Side-chain swaps in an antibody Fv designed against a phage protein

The target was a phage protein from Alphaproteobacteria, or possibly one domain of it. Its site consisted mostly of loops, bordered by helical residues.

Target sequence: MKAHEHVILEIARERERQIEGEGWTPEHDDEHVDGELAMAAATYAIHAAKGGAHQPGSRPLIWPWDVAWWKPKDPRRDLIRAAALIVAEIERLDRSKADAR

Starting Fv: VH: EVQLQESGPSLVKPSQTLSLTCSVTGDSIYFYKQSWIRKFPGNKLEYMGYIMVGGHTNYHPSLKSRISITRDTSKNQYYLQLNSVTTEDTATYYCARIEDFYWGQGTSVTVSS VL: DIVLTQSPATLSVTPGDSVSLSCRASQSVREELHWYQQKSHESPRLLIKYATTRVSGIPSRFSGSGSGTDFTLSINSVETEDFGMYFCQQEIKIVLTFGGGTKLEIK

Here is the predicted structure of the unmutated complex.
């Protein structure tokens, strides 16, 4: 399996973990119509690019939810989470388009 | 350096709408949460709500039925409207970018007939 | 809402005394707890951010400690300029809350 295929599978597992383990179902995600999923993804990506510091105050200030939900790990895992949040937003947009028929 | 400045009336009659403006310099308001906070007589501080990118707002539940926070990013300003005020809304009102600890100087508003 | 309970409500001291101000949260706020000083007719002045980090320009006599639910602001050798109100504030939740304050006054 090529290296990028391994990473894509990790992103898919993280998306499944969000749904199964944290309750981020299609119904839950459909409440985030103001771009929150994309903003949360951007927050994790920026944080990872800055080195993934864990000290209080390291969170980029565009985080859209309770700070309690901000749970960085390390740059690689944070990028996987960011990608999974982008997947969730794309899925939400696809559902919105299908419903608008 | 980010600076915030409140403006608006200092006296409002009961049942009217309180309208305040926050003018921001030194940074764009576009991406960040821009908040309103008030201090009552007796020194109690209350978070009122914020507006951020996409026009997303969050309001304190006790105010949700009568508060509106809006913005004009071209003027780098954001606004508070509080409807149906009573004497219990008498307070000093602050605009703030609270996550970065920037506060305006505050504006005193009295609700009295 | 997360309730922040500050004690004592009033603390009367002589300049030169050392004091501790308490802030207790109704549930864990981790380190997302900040301390402000507010004098009459002024906006809040940040002293300590994230429980323990003293802000640049704040005198070294101010220090913060604690995490979770129990927090302390300490002032070693109070000076006359230190009298006023002190507030804690949590930011773990979107709905921000403030403590009721401690008034530090001259004895």
């Amino acid at each position: 399996m090529k290296a990028h295929e391994h990473v894509i599978l990790e992103i898919a597992r993280e998306r499944e973990r969000q749904i199964e383990g944290e309750g981020w179902t299609p119904e839950h995600d459909d409440e985030h119509v103001d771009g929150e999923l994309a903003m949360a993804a951007a927050t994790y990506a920026i944080h990872a690019a800055k080195g993934g510091a864990h000290q209080p105050g390291s969170r980029p200030l565009i985080w859209p939810w309770d700070v309690a939900w901000w749970k960085p790990k390390d740059p690689r895992r944070d990028l996987i989470r960011a990608a999974a949040l982008i997947v969730a937003e794309i899925e939400r947009l696809d559902r919105s388009k299908a419903d608008a028929r | 350096e980010v600076q915030l400045q409140e403006s608006g009336p200092s006296l409002v009659k009961p049942s009217q709408t309180l309208s305040l403006t926050c003018s921001v310099t030194g940074d764009s308001i576009y991406f960040y949460k821009q908040s309103w906070i008030r201090k009552f007589p007796g020194n109690k501080l209350e978070y009122m709500g914020y507006i951020m990118v996409g026009g997303h707002t969050n309001y304190h539940p006790s105010l949700k039925s009568r508060i509106s926070i809006t913005r004009d990013t071209s003027k780098n300003q954001y606004y508070l409207q509080l409807n149906s005020v009573t004497t219990e809304d008498t307070a000093t009102y602050y605009c703030a970018r609270i996550e970065d600890f920037y506060w305006g100087q505050g504006t005193s508003v009295t609700v009295s007939s | 809402d997360i309730v922040l309970t500050q004690s004592p409500a009033t603390l009367s001291v002589t300049p030169g005394d050392s004091v501790s101000l308490s802030c207790r949260a109704s549930q864990s706020v981790r380190e997302e707890l900040h301390w402000y000083q507010q004098k009459s007719h002024e906006s809040p002045r940040l002293l300590i951010k994230y429980a323990t980090t003293r802000v640049s320009g704040i005198p070294s006599r101010f220090s913060g400690s604690g995490s979770g639910t129990d927090f302390t602001l300490s002032i070693n050798s109070v000076e006359t300029e230190d009298f006023g109100m002190y507030f804690c504030q949590q930011e773990i939740k979107i709905v921000l809350t403030f403590g009721g304050g401690t008034k530090l006054e001259i004895k």

All structures and binding effects described here were computed, and none was measured. The prefixes H: and L: mark the binder's heavy and light chains, target residues carry no prefix, and numbering is sequential along each chain.

Initially, the heavy chain met Asp34, Met39 and the loop from Arg59 to Pro64. The light chain covered Pro56, Gly57 and Trp65 to Ala68, while H:Glu99 and L:Glu91 both formed salt bridges with Arg59. Each candidate was made from, and compared with, the best design so far, termed the parent.

1. H:Y50K/L:Y50W was strongly disfavored by the calculation. In the parent, H:Tyr50 grazed Pro64 and L:Tyr50 lay against Pro56 and Gly57. The candidate had no reliable placement on the target, so the effects of the added charge and the larger ring could not be traced.

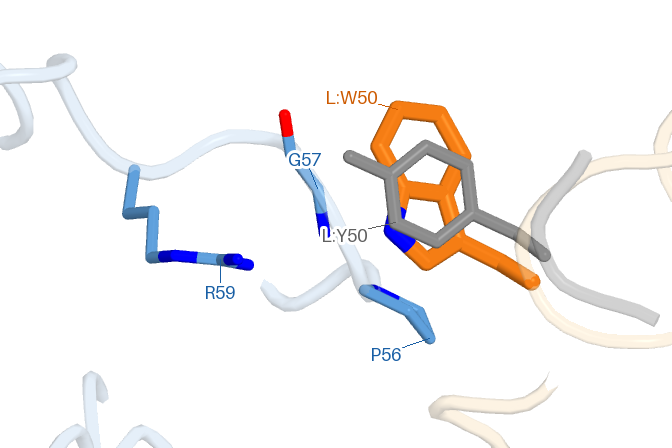
L:Y50W is shown near Pro56, Gly57 and Arg59, with the old side chain gray, the new one orange and target residues blue. Here and below, any dashes link polar atoms that lie close in one sampled model; some don't hold up in repeat predictions, and the text doesn't count them.

2. H:Y32S/H:H56Q was a poorer predicted binder. H:Gln56 kept the histidine's contact with Asp34 and added Glu36, but H:Ser32 lost the tyrosine's packing against Leu61, probably because serine was too short. The salt bridge from H:Glu99 to Arg59 also disappeared.

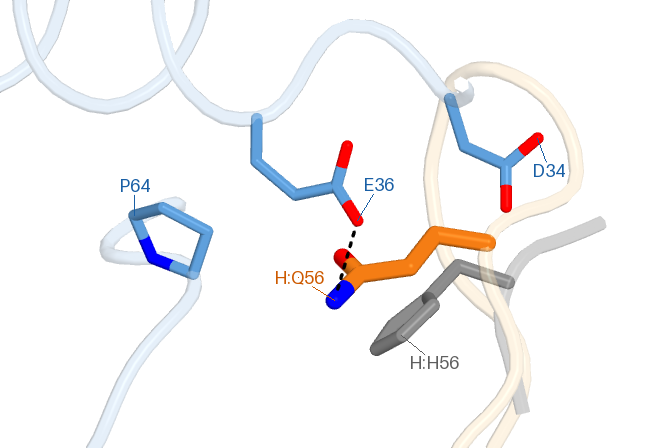
H:H56Q is shown with Asp34, Glu36 and Pro64.

3. L:Y50R/L:I94L was predicted to diminish binding sharply. The swaps replaced the ring on Pro56 and Gly57 with a flexible cation and reshaped the CDR-L3 residue lying against Trp65 and Asp66. No dependable complex emerged to show which mattered more.

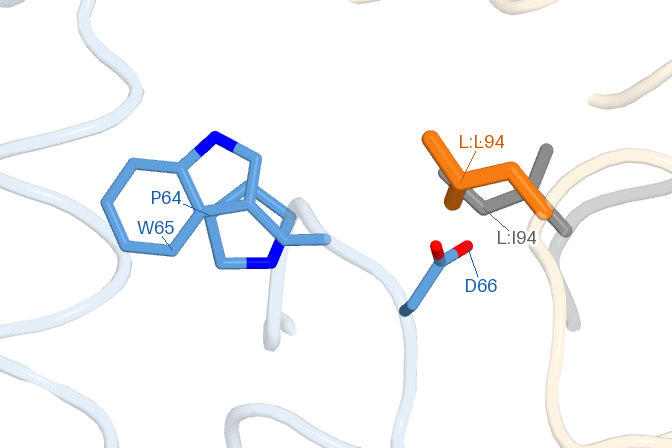
L:I94L is shown beside Pro64, Trp65 and Asp66.

4. L:E31D/L:Y50N gave a far poorer predicted binder, with an uncertain binding mode. Both original residues had rested on Pro56, so shortening them together may have left the proline poorly covered.

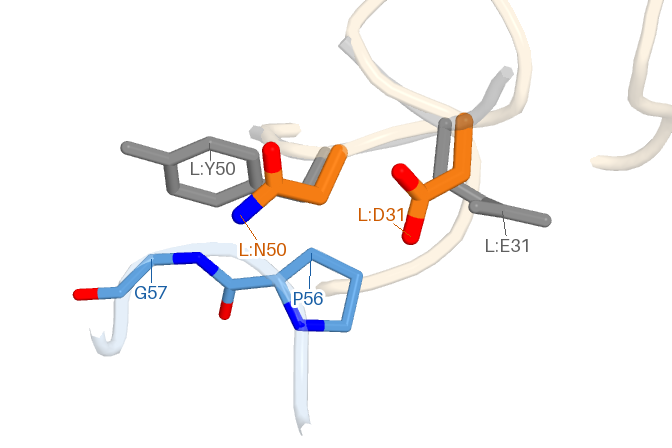
L:E31D/L:Y50N is overlaid on the parent's pose near Pro56 and Gly57.

5. L:E32S/L:I94L was heavily disfavored by the calculation and could not be placed with confidence. L:Glu32 had contacted Val67, and L:Ile94 had hydrogen-bonded to Asp66 through its backbone. Leucine lacks isoleucine's β-branch, which may have supported that backbone geometry, although the shorter serine could equally have been responsible.

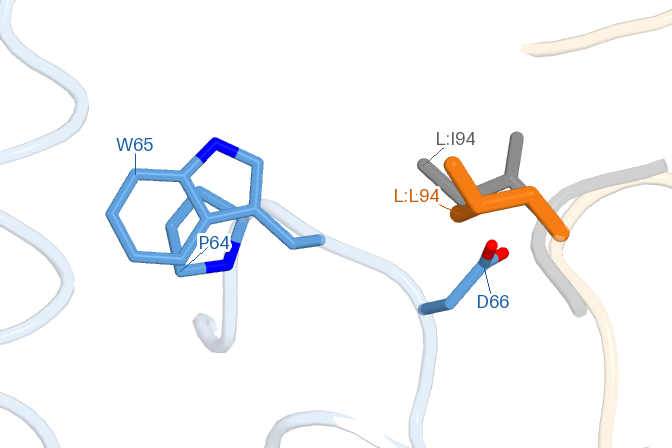
L:I94L appears with Pro64, Trp65 and Asp66.

6. L:E32N/L:Y50F was predicted to diminish binding greatly. Phenylalanine retained the ring that had covered Pro56 and Gly57 but lacked its hydroxyl, while asparagine removed length and charge beside Val67. With no trustworthy structure, contacts could not explain so large an effect.

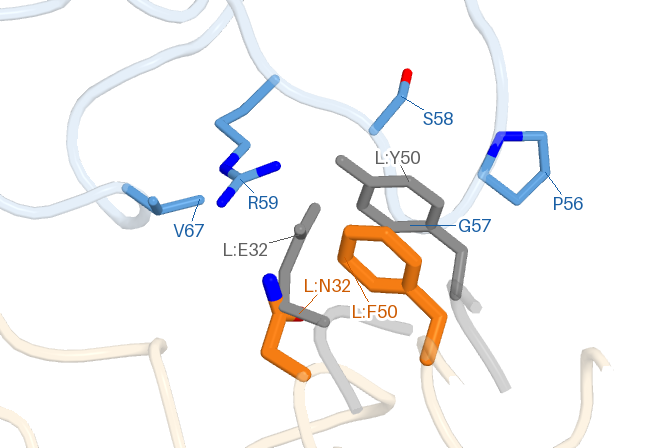
L:E32N/L:Y50F is shown with Pro56 to Arg59 and Val67.

7. L:R30K/L:I92T was a much poorer predicted binder, lacking a well-defined position on the target. L:Arg30 had hydrogen-bonded to the Val67 backbone, and L:Ile92 had engaged Val67 and Ala68 through both packing and backbone pairing. Lysine's more limited hydrogen bonding and threonine's smaller nonpolar surface may have suited this patch less well.

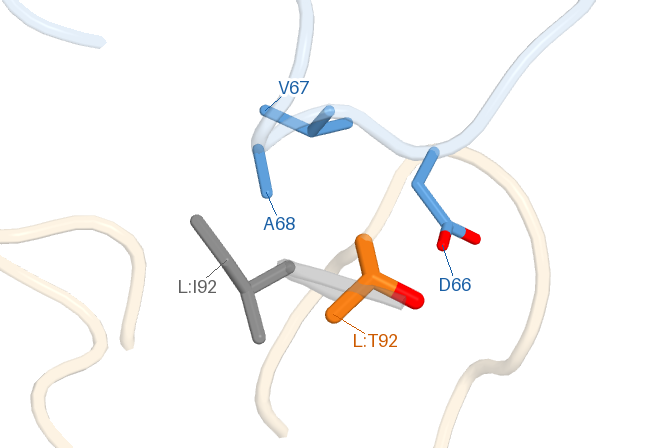
L:I92T is overlaid on the parent's pose beside Asp66, Val67 and Ala68.

8. L:Y50R/L:E91K was strongly disfavored by the calculation, which found no convincing arrangement. Besides removing the ring on Pro56, the swaps turned a salt-bridge partner of Arg59 into a cation, making repulsion a plausible contributor.

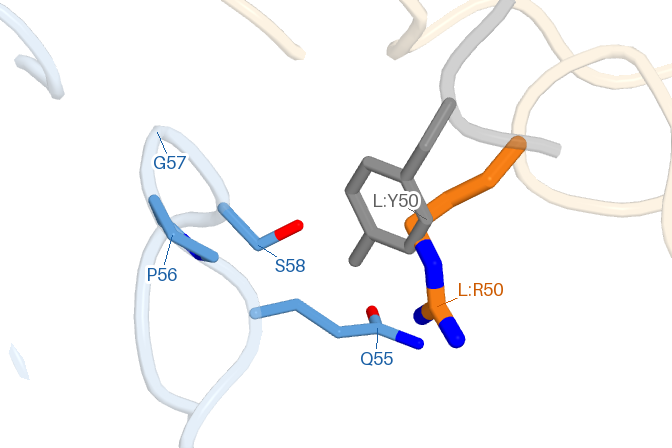
L:Y50R is shown beside Gln55, Pro56, Gly57 and Ser58.

9. H:V53F/L:T53Q was predicted to boost binding and became the parent. H:Phe53 kept valine's contact with Met39, now offering an aromatic face of the kind that often suits methionine. L:Gln53 hydrogen-bonded to the Pro56 backbone, whereas the shorter threonine had made no consistent contact. Either swap, or both, could have supplied the gain.

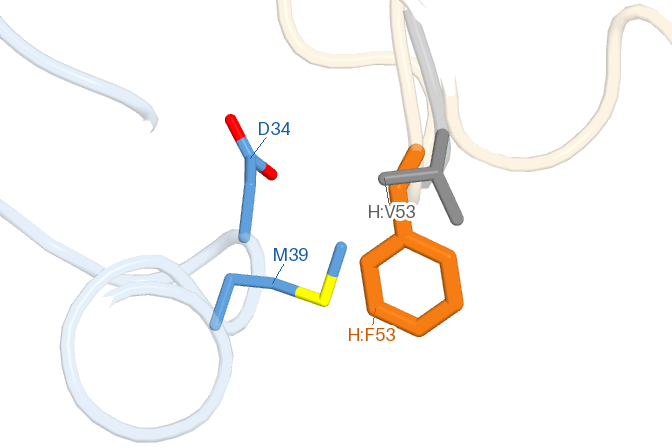
H:V53F is shown with Asp34 and Met39.

10. H:E99D/L:R30L gave a far poorer predicted binder, whose placement was unresolved. Aspartate kept the charge of H:Glu99 but may have fallen short of Arg59, and leucine's side chain could not replace the hydrogen bond from L:Arg30 to the Val67 backbone.

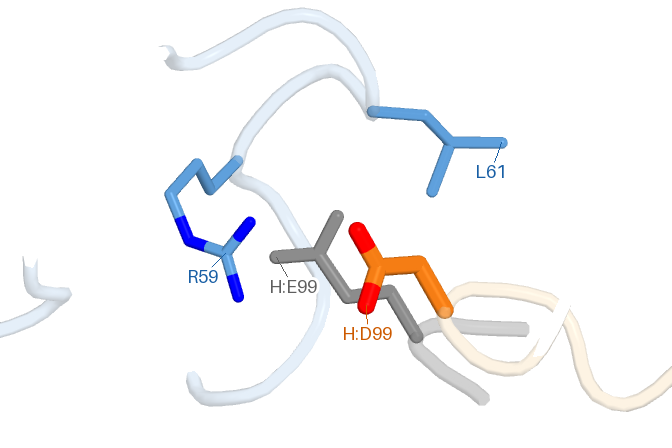
H:E99D appears beside Arg59 and Leu61.

11. L:K93L/L:I94T was favored by the calculation and carried forward. L:Lys93, initially salt-bridged to Asp66, only brushed it in the parent, whereas leucine packed against it. L:Thr94 preserved isoleucine's contacts with Trp65 and Asp66 and added a hydrogen bond to Asp66, consistent with keeping the β-branch while gaining a hydroxyl. Elsewhere, H:Phe53 picked up Gly35.

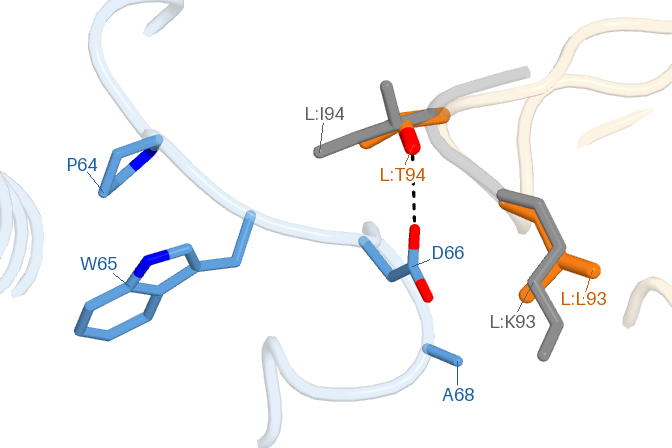
L:K93L/L:I94T is shown with Pro64, Trp65, Asp66 and Ala68.

12. H:F31M/L:T94H was predicted to diminish binding severely, and no credible complex was obtained. H:Phe31 had rested on Met39, and L:Thr94 had bonded to Asp66. A flexible methionine may have packed less well than the ring, or histidine may have been too bulky beside Trp65 and Asp66.

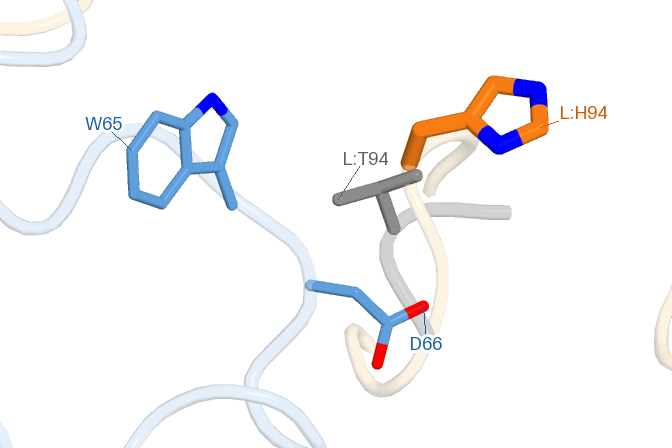
L:T94H is shown beside Trp65 and Asp66.

13. L:Y50N/L:L93H was a much poorer predicted binder, without a reliable pose. Polar side chains replaced the tyrosine on Pro56 and Gly57 and the leucine on Asp66, possibly weakening the packing of both CDR-L2 and CDR-L3.

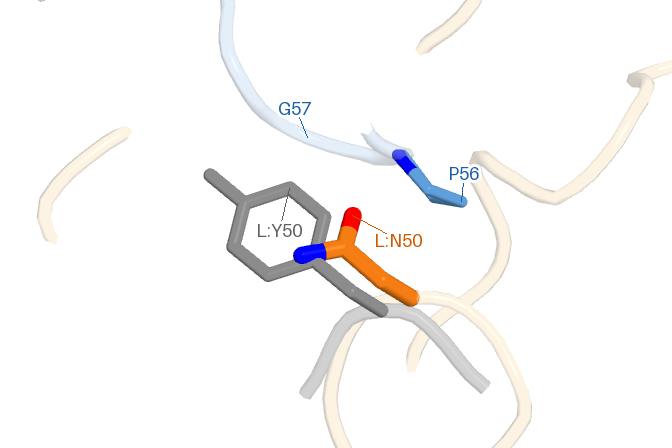
L:Y50N appears with Pro56 and Gly57.

14. H:M52F/L:R30D was disfavored by the calculation. H:Phe52 extended methionine's contact with Pro64 to Ile62 and Trp63, but perhaps crowded its neighbors: H:Phe31 lost Met39, H:Tyr32 lost Ile62 and H:Phe53 lost Gly35. L:Asp30, whose carboxylate cannot donate a hydrogen bond, also gave up arginine's link to the Val67 backbone.

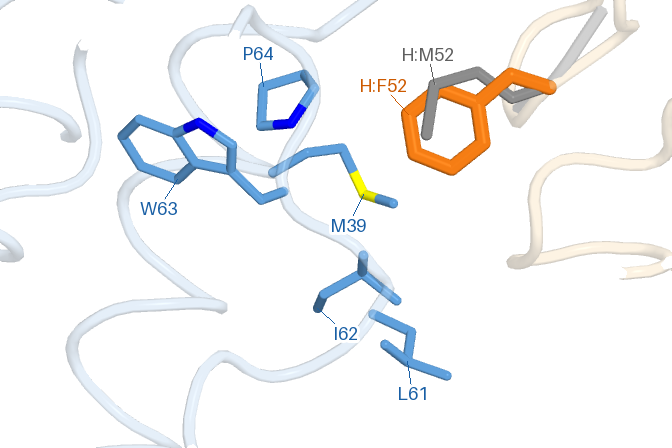
H:M52F is shown with Met39 and Leu61 to Pro64.

15. L:E91G/L:V95P was a better predicted binder and replaced the parent. L:Gly91 gave up the salt bridge to Arg59 and merely grazed Val67, while neither L:Val95 nor L:Pro95 made sustained contact. H:Lys33 gained packing on Pro64 and a hydrogen bond to the Trp65 backbone, and L:Leu93 reached Ala68. Against this, H:Phe53 lost Gly35, H:Glu99 lost Leu61 and H:His56 lost a hydrogen bond to Asp34. Glycine and proline both alter backbone preferences, so the benefit may have come from reshaping CDR-L3.

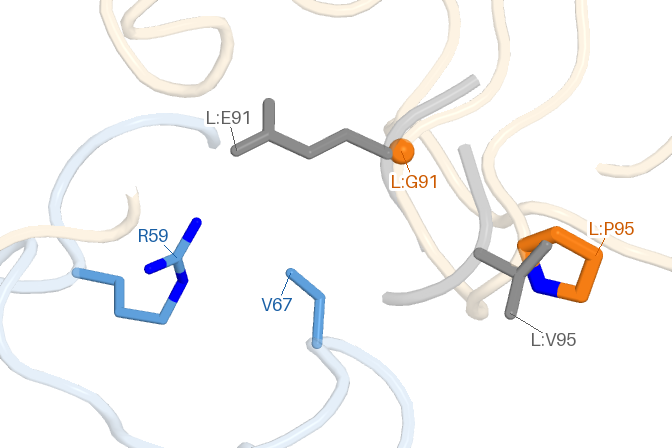
L:E91G/L:V95P is shown with Arg59 and Val67.

16. H:F53G/L:L93Y left predicted binding essentially unchanged, and the parent was retained. H:Gly53 only skimmed Met39 and Asp34, and L:Tyr93 kept Ala68 but lost Asp66. New contacts may have compensated: H:Gly54 formed a backbone-to-backbone hydrogen bond with Asp34, H:Met52 reached Ile62, and H:His56 shifted its packing from Asp34 to Glu36.

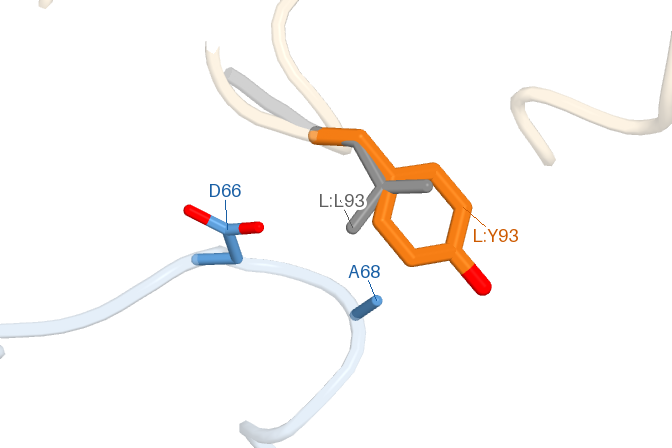
L:L93Y appears beside Asp66 and Ala68.

17. H:M52V/H:G54F was predicted to diminish binding. H:Phe54 packed against Asp34, which glycine had scarcely touched, and H:His56 gained packing on Glu36. These additions apparently did not offset the shorter H:Val52 losing methionine's contact with Pro64.

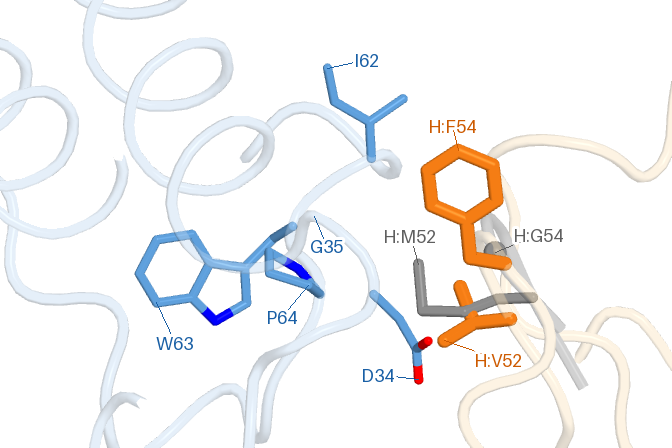
H:M52V/H:G54F is shown with Asp34, Gly35 and Ile62 to Pro64.

The best design overall was candidate 15, which carried H:V53F/L:T53Q/L:E91G/L:K93L/L:I94T/L:V95P. It was a far better predicted binder than the starting Fv, and its interface was modelled with confidence.

Final Fv: VH: EVQLQESGPSLVKPSQTLSLTCSVTGDSIYFYKQSWIRKFPGNKLEYMGYIMFGGHTNYHPSLKSRISITRDTSKNQYYLQLNSVTTEDTATYYCARIEDFYWGQGTSVTVSS VL: DIVLTQSPATLSVTPGDSVSLSCRASQSVREELHWYQQKSHESPRLLIKYATQRVSGIPSRFSGSGSGTDFTLSINSVETEDFGMYFCQQGILTPLTFGGGTKLEIK

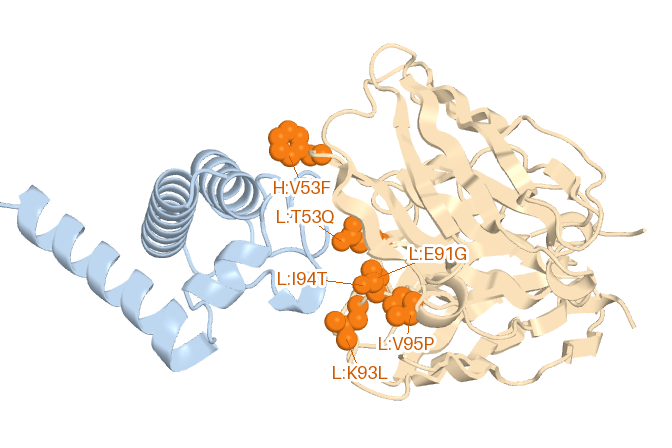
The final complex is shown with the target pale blue, the binder pale orange and the side chains that differ from the start as orange spheres.

Because swaps came in pairs, preferences at single positions remain inferences. In the light chain, the predictions favored covering Pro56 and Gly57 with L:Tyr50, supported by L:Glu31, and reaching the backbones of Pro56 and Val67 with long hydrogen-bond donors, L:Gln53 and L:Arg30. Along Asp66 to Ala68, they favored nonpolar side chains at L:92 and L:93 and a small hydroxyl-bearing threonine at L:94, flanked by L:Gly91 and L:Pro95. The salt bridges from L:91 and L:93 were dispensable.

In the heavy chain, the predictions favored aromatic rings at H:31 and H:32 against the hydrophobic Met39, Leu61 and Ile62, the long H:Lys33 and H:Met52 against Pro64, and H:Glu99 opposite Arg59. H:53, like L:93, appeared more tolerant. Candidates were disfavored when they replaced L:Tyr50 or L:Arg30, shortened H:Tyr32, H:Glu99 or L:Glu32, put a ring or a shorter side chain at H:52, or placed leucine or histidine at L:94.